A binder for the small ribosomal subunit protein bS20 from Desulfurobacteriaceae faces an awkward chemical problem. The target's helices are crowded with lysines and arginines, whose long, flexible side chains prefer water, and acidic and hydrophobic residues are scattered among them. Any partner must make contacts good enough to repay the cost of displacing that water and holding those side chains still.

The target sequence is: MPNTKSAKKRLRQNIKRRERNRYYVRRMKTEAKKVLQAVEEKNLELAKEQLRTAMKWIERAAARGAIHKNEAARRQSRISKAVAQLEKELAGENQ

The starting binder, a nanobody of 120 residues, is: QVQLQESGGGLVQAGGSLRLSCAASGRPITDFIMAWFRQTPGKEREFVAAIMGRSGYTLYADSVKGRLTISRGNAKNTVSLQMNVLKPDDTAVYYCAALDPKTTKRYDYWGQGTQVTVSS

Computed backbone of the complex, before any changes:
Amino acid sequence: MPNTKSAKKRLRQNIKRRERNRYYVRRMKTEAKKVLQAVEEKNLELAKEQLRTAMKWIERAAARGAIHKNEAARRQSRISKAVAQLEKELAGENQ
Amino acid sequence: QVQLQESGGGLVQAGGSLRLSCAASGRPITDFIMAWFRQTPGKEREFVAAIMGRSGYTLYADSVKGRLTISRGNAKNTVSLQMNVLKPDDTAVYYCAALDPKTTKRYDYWGQGTQVTVSS
């Protein structure tokens, strides 16, 4: 059985890692939500600017190991598609 | 620390193609958001394309969508920009840049640039 000092050290490291991961996950979700809010408000300029910011935070979460790279790609694709759809709508094609 | 070196620029006729390459040394390019920027004299640097190091997702400026393609060769530690259907407006110095998402919010690593000239 491992000694209690080694087990306690591993536990402290796991707790610290979980809190760091939660921070990056929360921040990427916050930034992605701002993209979708800008799209809902039909604010294309803000949506494009915020898209670049959200892309970076999603990538940062993946780089820190808080999410898997496939999840990062999926999340990045979703917000990119939302902005692209808004751009098509504002290009004036109702009919 | 990463060092970046662009190559592949040159003179090309409108409608032609070029492939730019960015060799990275010191660290794997998969650690970074890798990007291409371009600049004409008297103007600010303009974002062209990026590839995310972990996810591999790509992002393009509207002015280049469908004509330029960013890709990477992880074994060779290179990032490429395939440039098709070139227009005179694409004339610029092209820069390779890297952003370390663990430590910074901006592109801190830059190559020296490679000139692309598209003649009419």

Residues are numbered sequentially along each chain, not by an antibody numbering scheme. All structures here are computed, so every effect on binding is a prediction rather than a measurement. The starting design, which cannot be placed on the target with confidence, is the current lead as the trials begin.

## Trial 1: positions 57 and 102

Y57->H/K102->W reduces predicted binding. The pair puts a smaller, more polar ring in the binder's CDR2 and trades a positive charge for a bulky aromatic group in CDR3. Neither the variant nor the starting design docks reliably, so contacts cannot explain the difference. Both mutations are dropped.

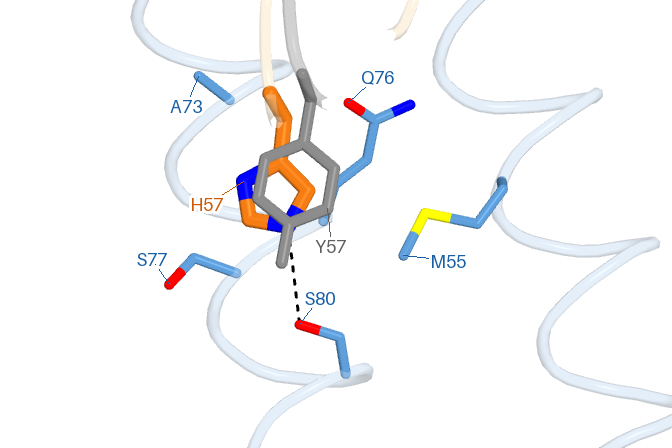
Y57->H is shown with target M55, A73, Q76, S77 and S80, with the old side chain gray, the new one orange and target residues blue. In every panel, a dashed line is a polar contact in that particular model; the discussion ignores those that don't recur across predictions.

## Trial 2: positions 99 and 102

L99->P/K102->L ranks worse than the starting design. Both changes lie in CDR3, where proline restricts the backbone and leucine replaces a charge with hydrocarbon. The binding geometry is still uncertain, leaving no basis for blaming either one, and the starting design remains the current lead.

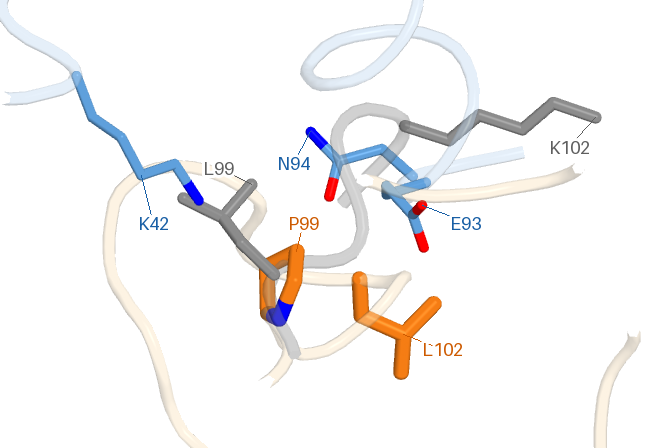
L99->P/K102->L is shown with target K42, E93 and N94, the old binder overlaid on the new pose.

## Trial 3: positions 54 and 105

R54->Y/K105->N greatly improves predicted binding. The nanobody now takes up a well-defined position. In CDR2, Y54 makes a backbone hydrogen bond to target E59 and rests against target A62 and A63. In CDR3, N105 lies against target W57.

Each mutation removes a positive charge, which plausibly eases the approach to such a basic protein, but their shares of the gain cannot be separated. Both are carried forward in the current lead.

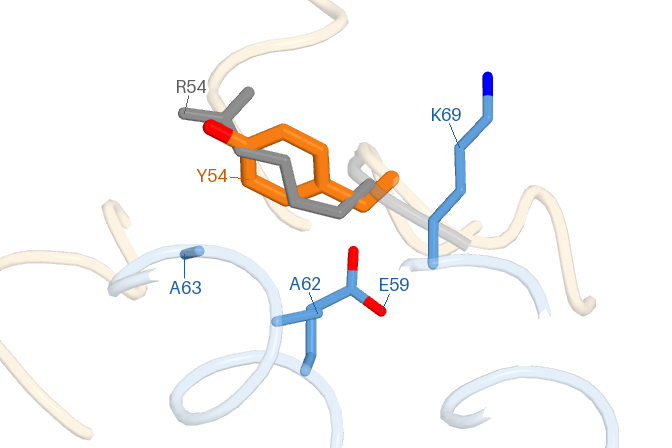
R54->Y is shown with target E59, A62, A63 and K69.

## Trial 4: positions 52 and 54

The M52->F/Y54->R variant is a poorer predicted binder and is set aside. Binder M52 touches target E59, and the more rigid F52 also reaches target M55. Binder R54 keeps the backbone hydrogen bond to E59 and packs against E59 and A62, but leaves target A63.

These modest shifts do not clearly account for the decline. They do show that arginine at binder position 54 can coexist with a defined pose, hinting that its removal is not the whole story of trial 3.

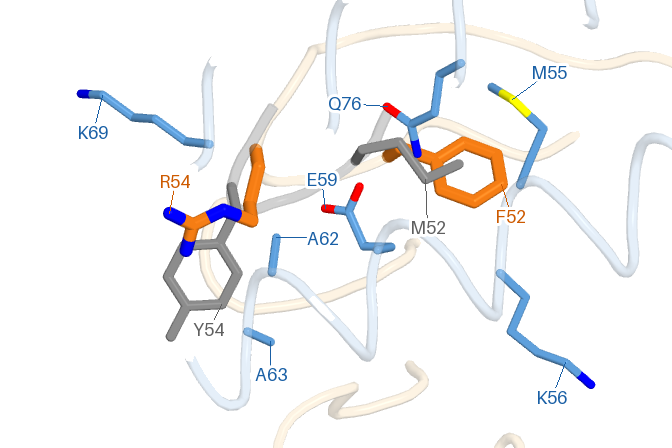
M52->F/Y54->R is shown with target M55, K56, E59, A62, A63, K69 and Q76.

## Trial 5: position 59

With L59->R, predicted binding is sharply reduced. This CDR2 leucine sits against target L51 and M55, a hydrophobic patch, and with arginine in its place no dependable pose remains. The likely trouble is that a charged group replaces a well-matched nonpolar one, close to the target's positive K48 and R52. Leucine stays.

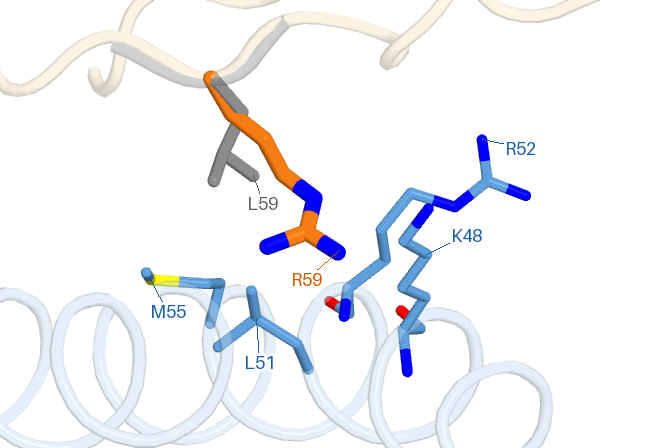
L59->R is shown with target K48, L51, R52 and M55, the variant overlaid on the earlier design's pose.

## Trial 6: positions 54 and 104

Y54->E/T104->S ranks far worse than the current lead. Binder Y54 normally contacts target E59, A62 and A63, while T104 in CDR3 makes a backbone hydrogen bond to target R60. The variant has no settled placement. Threonine to serine removes only a methyl group, whereas glutamate brings a negative charge toward E59. That makes glutamate the stronger suspect, though this discarded pair cannot prove it.

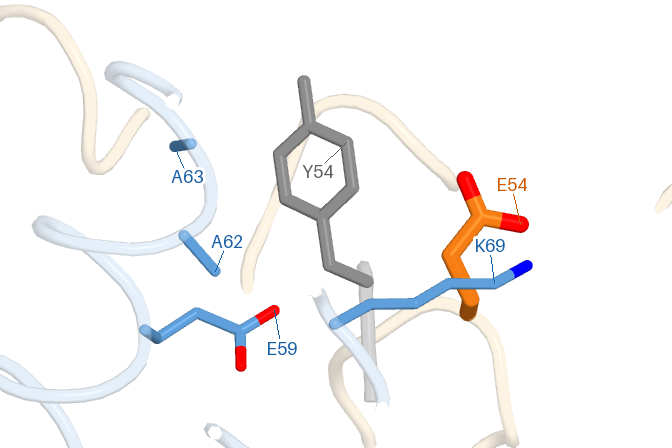
Y54->E is shown with target E59, A62, A63 and K69, the variant superposed on the earlier design's pose.

## Trial 7: positions 54 and 59

Y54->P/L59->Q gives a much poorer predicted binder, and neither mutation is kept. The complex becomes too uncertain to assign contacts. Proline lacks a backbone NH and could disrupt the hydrogen bond from binder position 54 to target E59. Glutamine offers a polar amide to target L51 and M55, where leucine offers hydrocarbon. Either change could be enough.

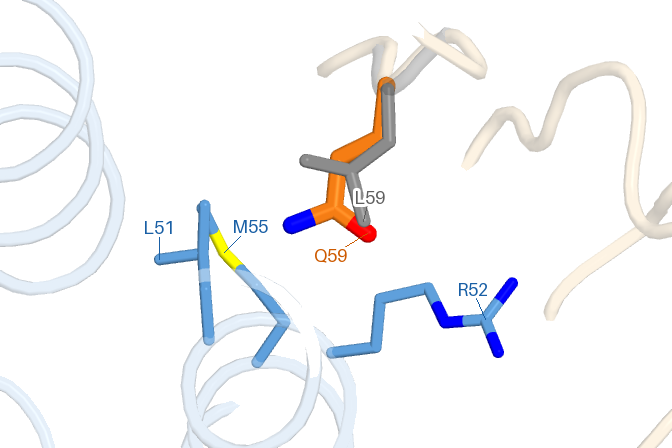
L59->Q is shown with target L51, R52 and M55, the variant placed on the earlier design's pose.

## Trial 8: positions 54 and 101

Predicted binding is heavily reduced by Y54->D/P101->T. Aspartate brings another acid toward target E59. In CDR3, P101 lies against target E59, R60 and A63 and makes a backbone hydrogen bond to R60, and threonine may loosen the loop that presents it. With no credible pose for the variant, the two effects cannot be untangled. The current lead stands.

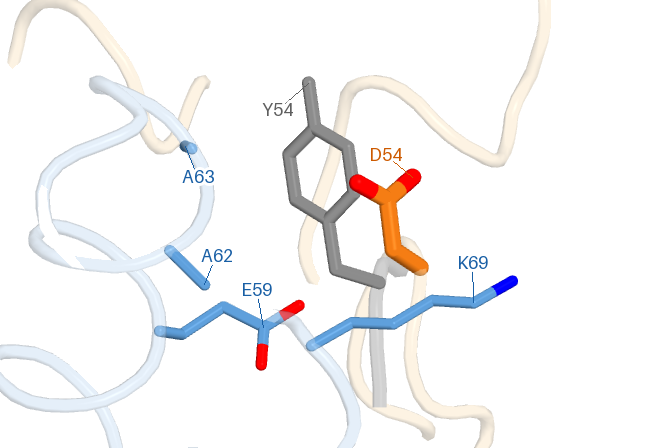
Y54->D is shown with target E59, A62, A63 and K69, the variant overlaid on the earlier design's pose.

## Trial 9: position 54

Y54->E alone ranks far worse and is rejected. The tyrosine's contacts with target E59, A62 and A63 give way to an undefined interface, so glutamate is sufficient to produce the kind of loss seen in trial 6. Repulsion from E59 is a reasonable explanation. A target can be positive overall and still present a negative charge at the spot a particular side chain faces.

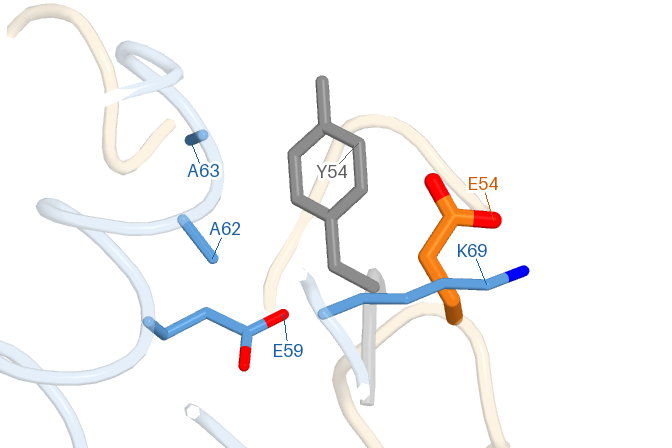
The single mutation Y54->E is shown with target E59, A62, A63 and K69, the variant placed on the earlier design's pose.

## Trial 10: positions 53 and 107

G53->K/Y107->D makes the nanobody a far poorer predicted binder. G53 in CDR2 has a backbone hydrogen bond to target E59, while Y107 in CDR3 has no consistent contact with the target. The variant no longer docks convincingly, despite the apparent match between lysine and E59. A long side chain may crowd this close approach, or losing the tyrosine may unsettle CDR3. Neither mutation goes forward.

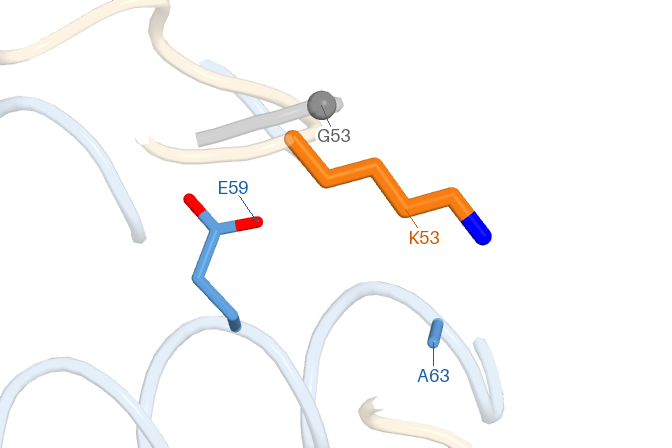
G53->K is shown with target E59 and A63.

## Trial 11: position 55

S55->I reduces predicted binding. This CDR2 serine hydrogen-bonds to target E59 and Q76 and nestles against A72 and A73, whereas isoleucine makes no lasting contact. Nearby, binder M52 loses E59, and Y54 loses both its hydrogen bond to E59 and its contact with A62.

New hydrogen bonds from binder Y57 to the backbone of target S77, and from binder N105 to target K56, evidently do not compensate. The position seems to suit a small polar group, and serine is retained.

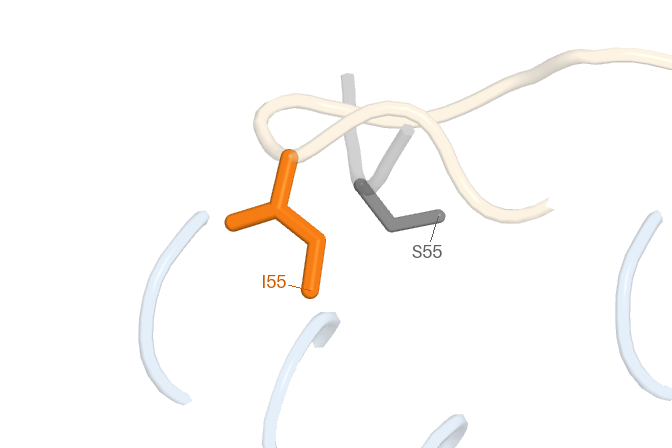
S55->I is shown with the old binder overlaid on the new pose and no target residue near enough to draw.

## Trial 12: positions 54 and 104

The Y54->P/T104->G variant ranks much worse. The original residues make backbone hydrogen bonds to target E59 and R60 respectively, and the variant cannot be positioned with any assurance. Proline constrains CDR2 while glycine frees CDR3, so either could disturb the geometry. Proline at binder position 54 has now accompanied a large loss twice, though both times with another mutation. The current lead is unchanged.

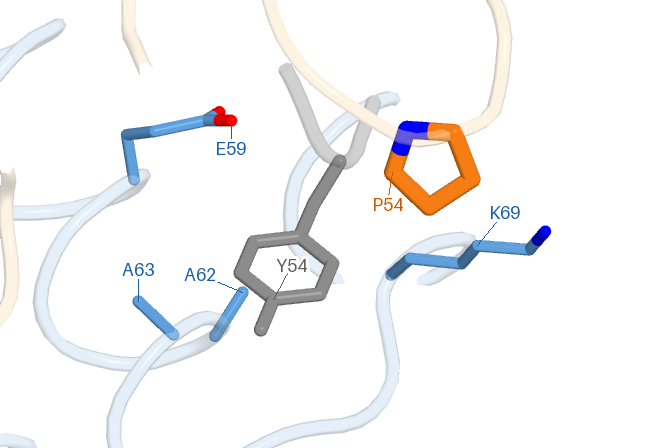
Y54->P is shown with target E59, A62, A63 and K69, the variant superposed on the earlier design's pose.

## Trial 13: position 33

I33->K strongly reduces predicted binding. The isoleucine, in CDR1, packs against target K56 and E59, and lysine leaves the pose unresolved. Charged residues have hydrocarbon stems, and isoleucine probably uses these as a nonpolar surface. Lysine might attract E59, but it also brings like charge toward K56 and gives up the compact branched shape. I33 stays.

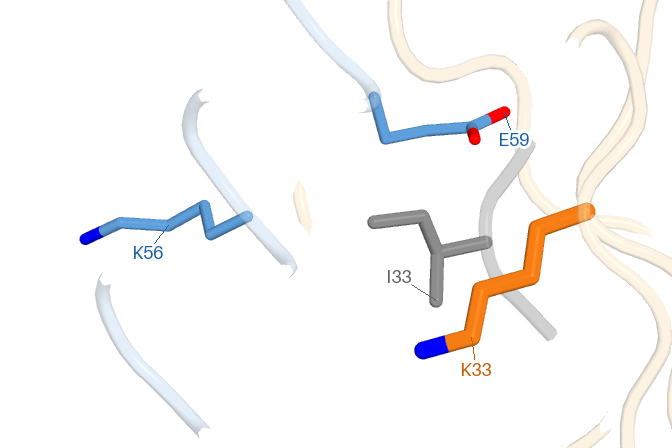
I33->K is shown with target K56 and E59.

## Trial 14: positions 53 and 57

G53->P/Y57->F improves predicted binding. Binder P53 packs against target E59 in place of the glycine's backbone hydrogen bond. F57 keeps the tyrosine's packing against target M55, Q76, S77 and S80, but lacks the hydroxyl that bonds to S80. Binder Y54 also loses contact with target A62.

The gain comes despite lost hydrogen bonds. Proline may hold CDR2 in a useful shape, or phenylalanine may be easier to bury, and the pair does not reveal which matters. Both join the current lead.

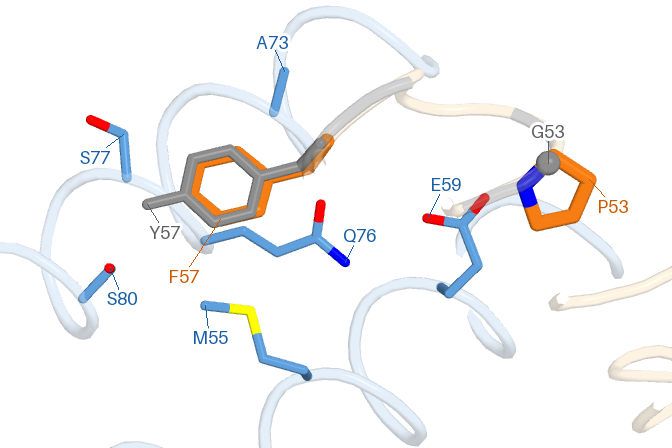
G53->P/Y57->F is shown with target M55, E59, A73, Q76, S77 and S80.

## Trial 15: position 103

With T103->W, the design is a much poorer predicted binder. This CDR3 threonine only grazes target R60, yet tryptophan leaves no trustworthy pose. So light a contact does not explain the loss, though the large ring may crowd the interface or reshape the loop. Threonine is kept.

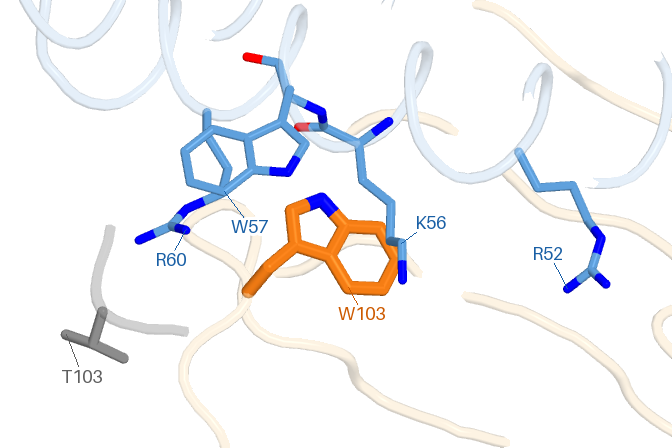
T103->W is shown with target R52, K56, W57 and R60, the variant overlaid on the earlier design's pose.

## Trial 16: positions 33 and 59

I33->R/L59->Y ranks far worse and is dropped. Binder R33 hydrogen-bonds to the backbone of target R52 instead of packing against K56 and E59. Binder Y59 touches target M55 but loses the leucine's contacts with L51 and R52.

Although binder Y54 regains target A62, packing disappears between framework F47 and target R52, binder L99 and target K56, and binder P101 and target R60. Together, the larger side chains appear to prevent the surfaces from seating closely.

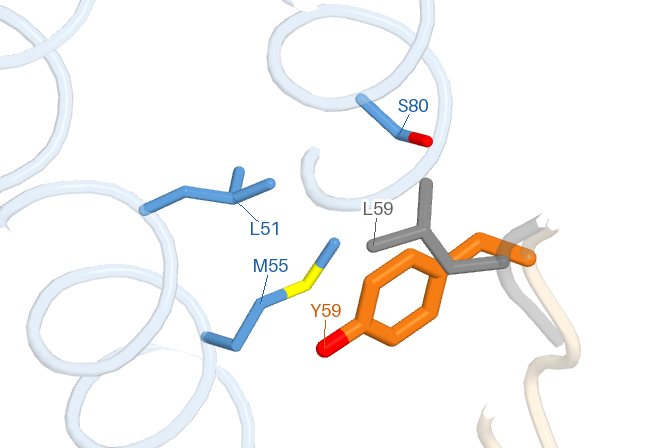
L59->Y is shown with target L51, M55 and S80, the old binder superposed on the new pose.

## Trial 17: position 101

Predicted binding is reduced by P101->Q. Glutamine preserves the backbone hydrogen bond to target R60, but packs against E59 rather than R60 and A63. Binder N105 gains a hydrogen bond to R60 while leaving target W57, binder I33 loses target E59, and framework D62 loses its salt bridge with target K48. Such scattered changes suggest that proline helps set the angle at which the nanobody sits. It remains in the current lead.

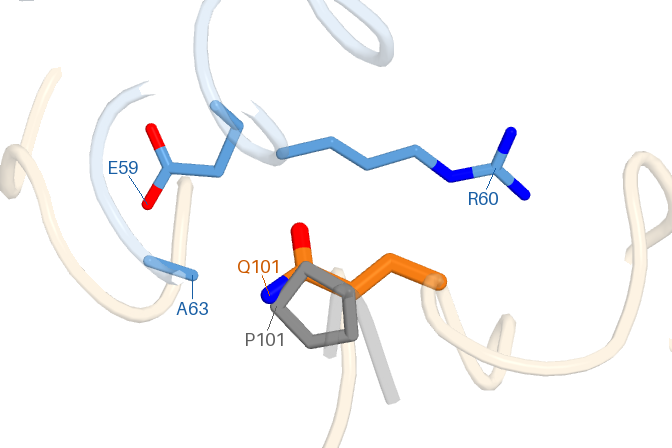
P101->Q is shown with target E59, R60 and A63.

## Trial 18: position 54

Y54->S yields a better predicted binder. Serine gives up the ring's packing against target E59 and A63, keeps the backbone hydrogen bond to E59, and adds a side-chain hydrogen bond to it. Binder M52 now reaches target Q76, while F57 leaves target M55. Framework K65 forms a salt bridge with target E87, though it also nears the like-charged K48.

An aromatic ring is therefore unnecessary here. A small neutral donor seems to suit E59 better, and S54 is carried into the current lead.

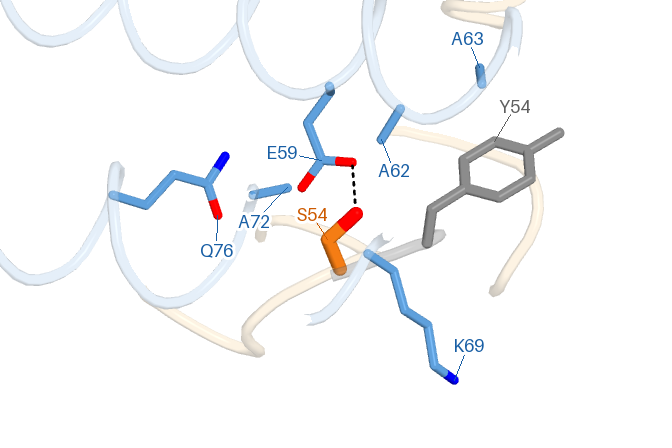
Y54->S is shown with target E59, A62, A63, K69, A72 and Q76.

## Trial 19: position 52

M52->H greatly reduces predicted binding. The methionine lies against target M55, E59 and Q76. With histidine, the nanobody adopts a different pose, in which H52 hydrogen-bonds to the backbone of target K42 and touches N43. A rigid, polar ring probably cannot fill the space that flexible methionine occupies, in keeping with the poorer ranking of the F52 pair in trial 4. The mutation is not kept.

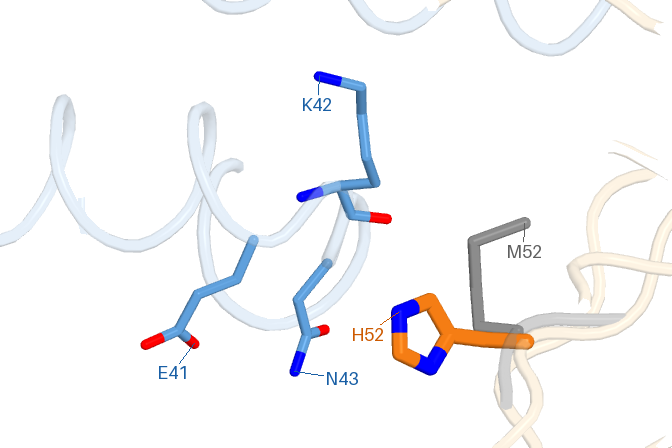
M52->H is shown with target E41, K42 and N43, the old binder overlaid on the new pose.

## The resulting design

The best design overall comes from trial 18 and differs from the start by G53->P/R54->S/Y57->F/K105->N. It ranks far better than the starting nanobody, and its interface is modeled with confidence.

Its sequence is: QVQLQESGGGLVQAGGSLRLSCAASGRPITDFIMAWFRQTPGKEREFVAAIMPSSGFTLYADSVKGRLTISRGNAKNTVSLQMNVLKPDDTAVYYCAALDPKTTNRYDYWGQGTQVTVSS

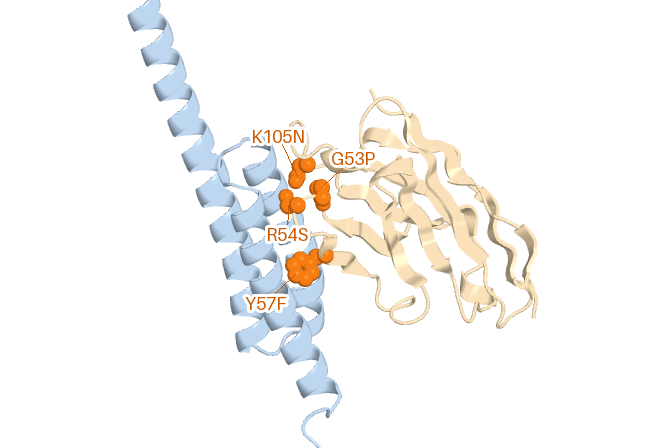
The whole final complex is shown with the target pale blue, the binder pale orange and the side chains that differ from the start as orange spheres.

## What this target wants

The predictions favor an interface centered on target E59, which binder I33, M52, P53, S54 and P101 all touch. Small neutral hydrogen-bonding side chains suit binder positions 54 and 55, facing target E59 and Q76. Nonpolar side chains of the right shape surround them: isoleucine at 33, flexible methionine at 52, and leucine at 59 for the target's L51 and M55 patch. Proline at 53 and phenylalanine at 57 are favored as a pair.

The target's basic K56, R60 and R64 are met mainly by packing and backbone hydrogen bonds from CDR3, through L99, P101, K102, T104 and N105. Proline is preferred at 101, and neutral N105 is supported as part of a paired change. The modeled salt bridges lie in the framework, from binder D62 and K65 to target K48 and E87, and no trial tests them directly.

The predictions disfavor an acid at binder position 54, a positive charge at 33 or 59, histidine at 52, isoleucine at 55 and tryptophan at 103. Proline at 54 is suspect too, though it is never tried alone. On this highly charged target, they favor close-fitting, mostly neutral side chains at the center of the interface, with charge pairing left to the rim.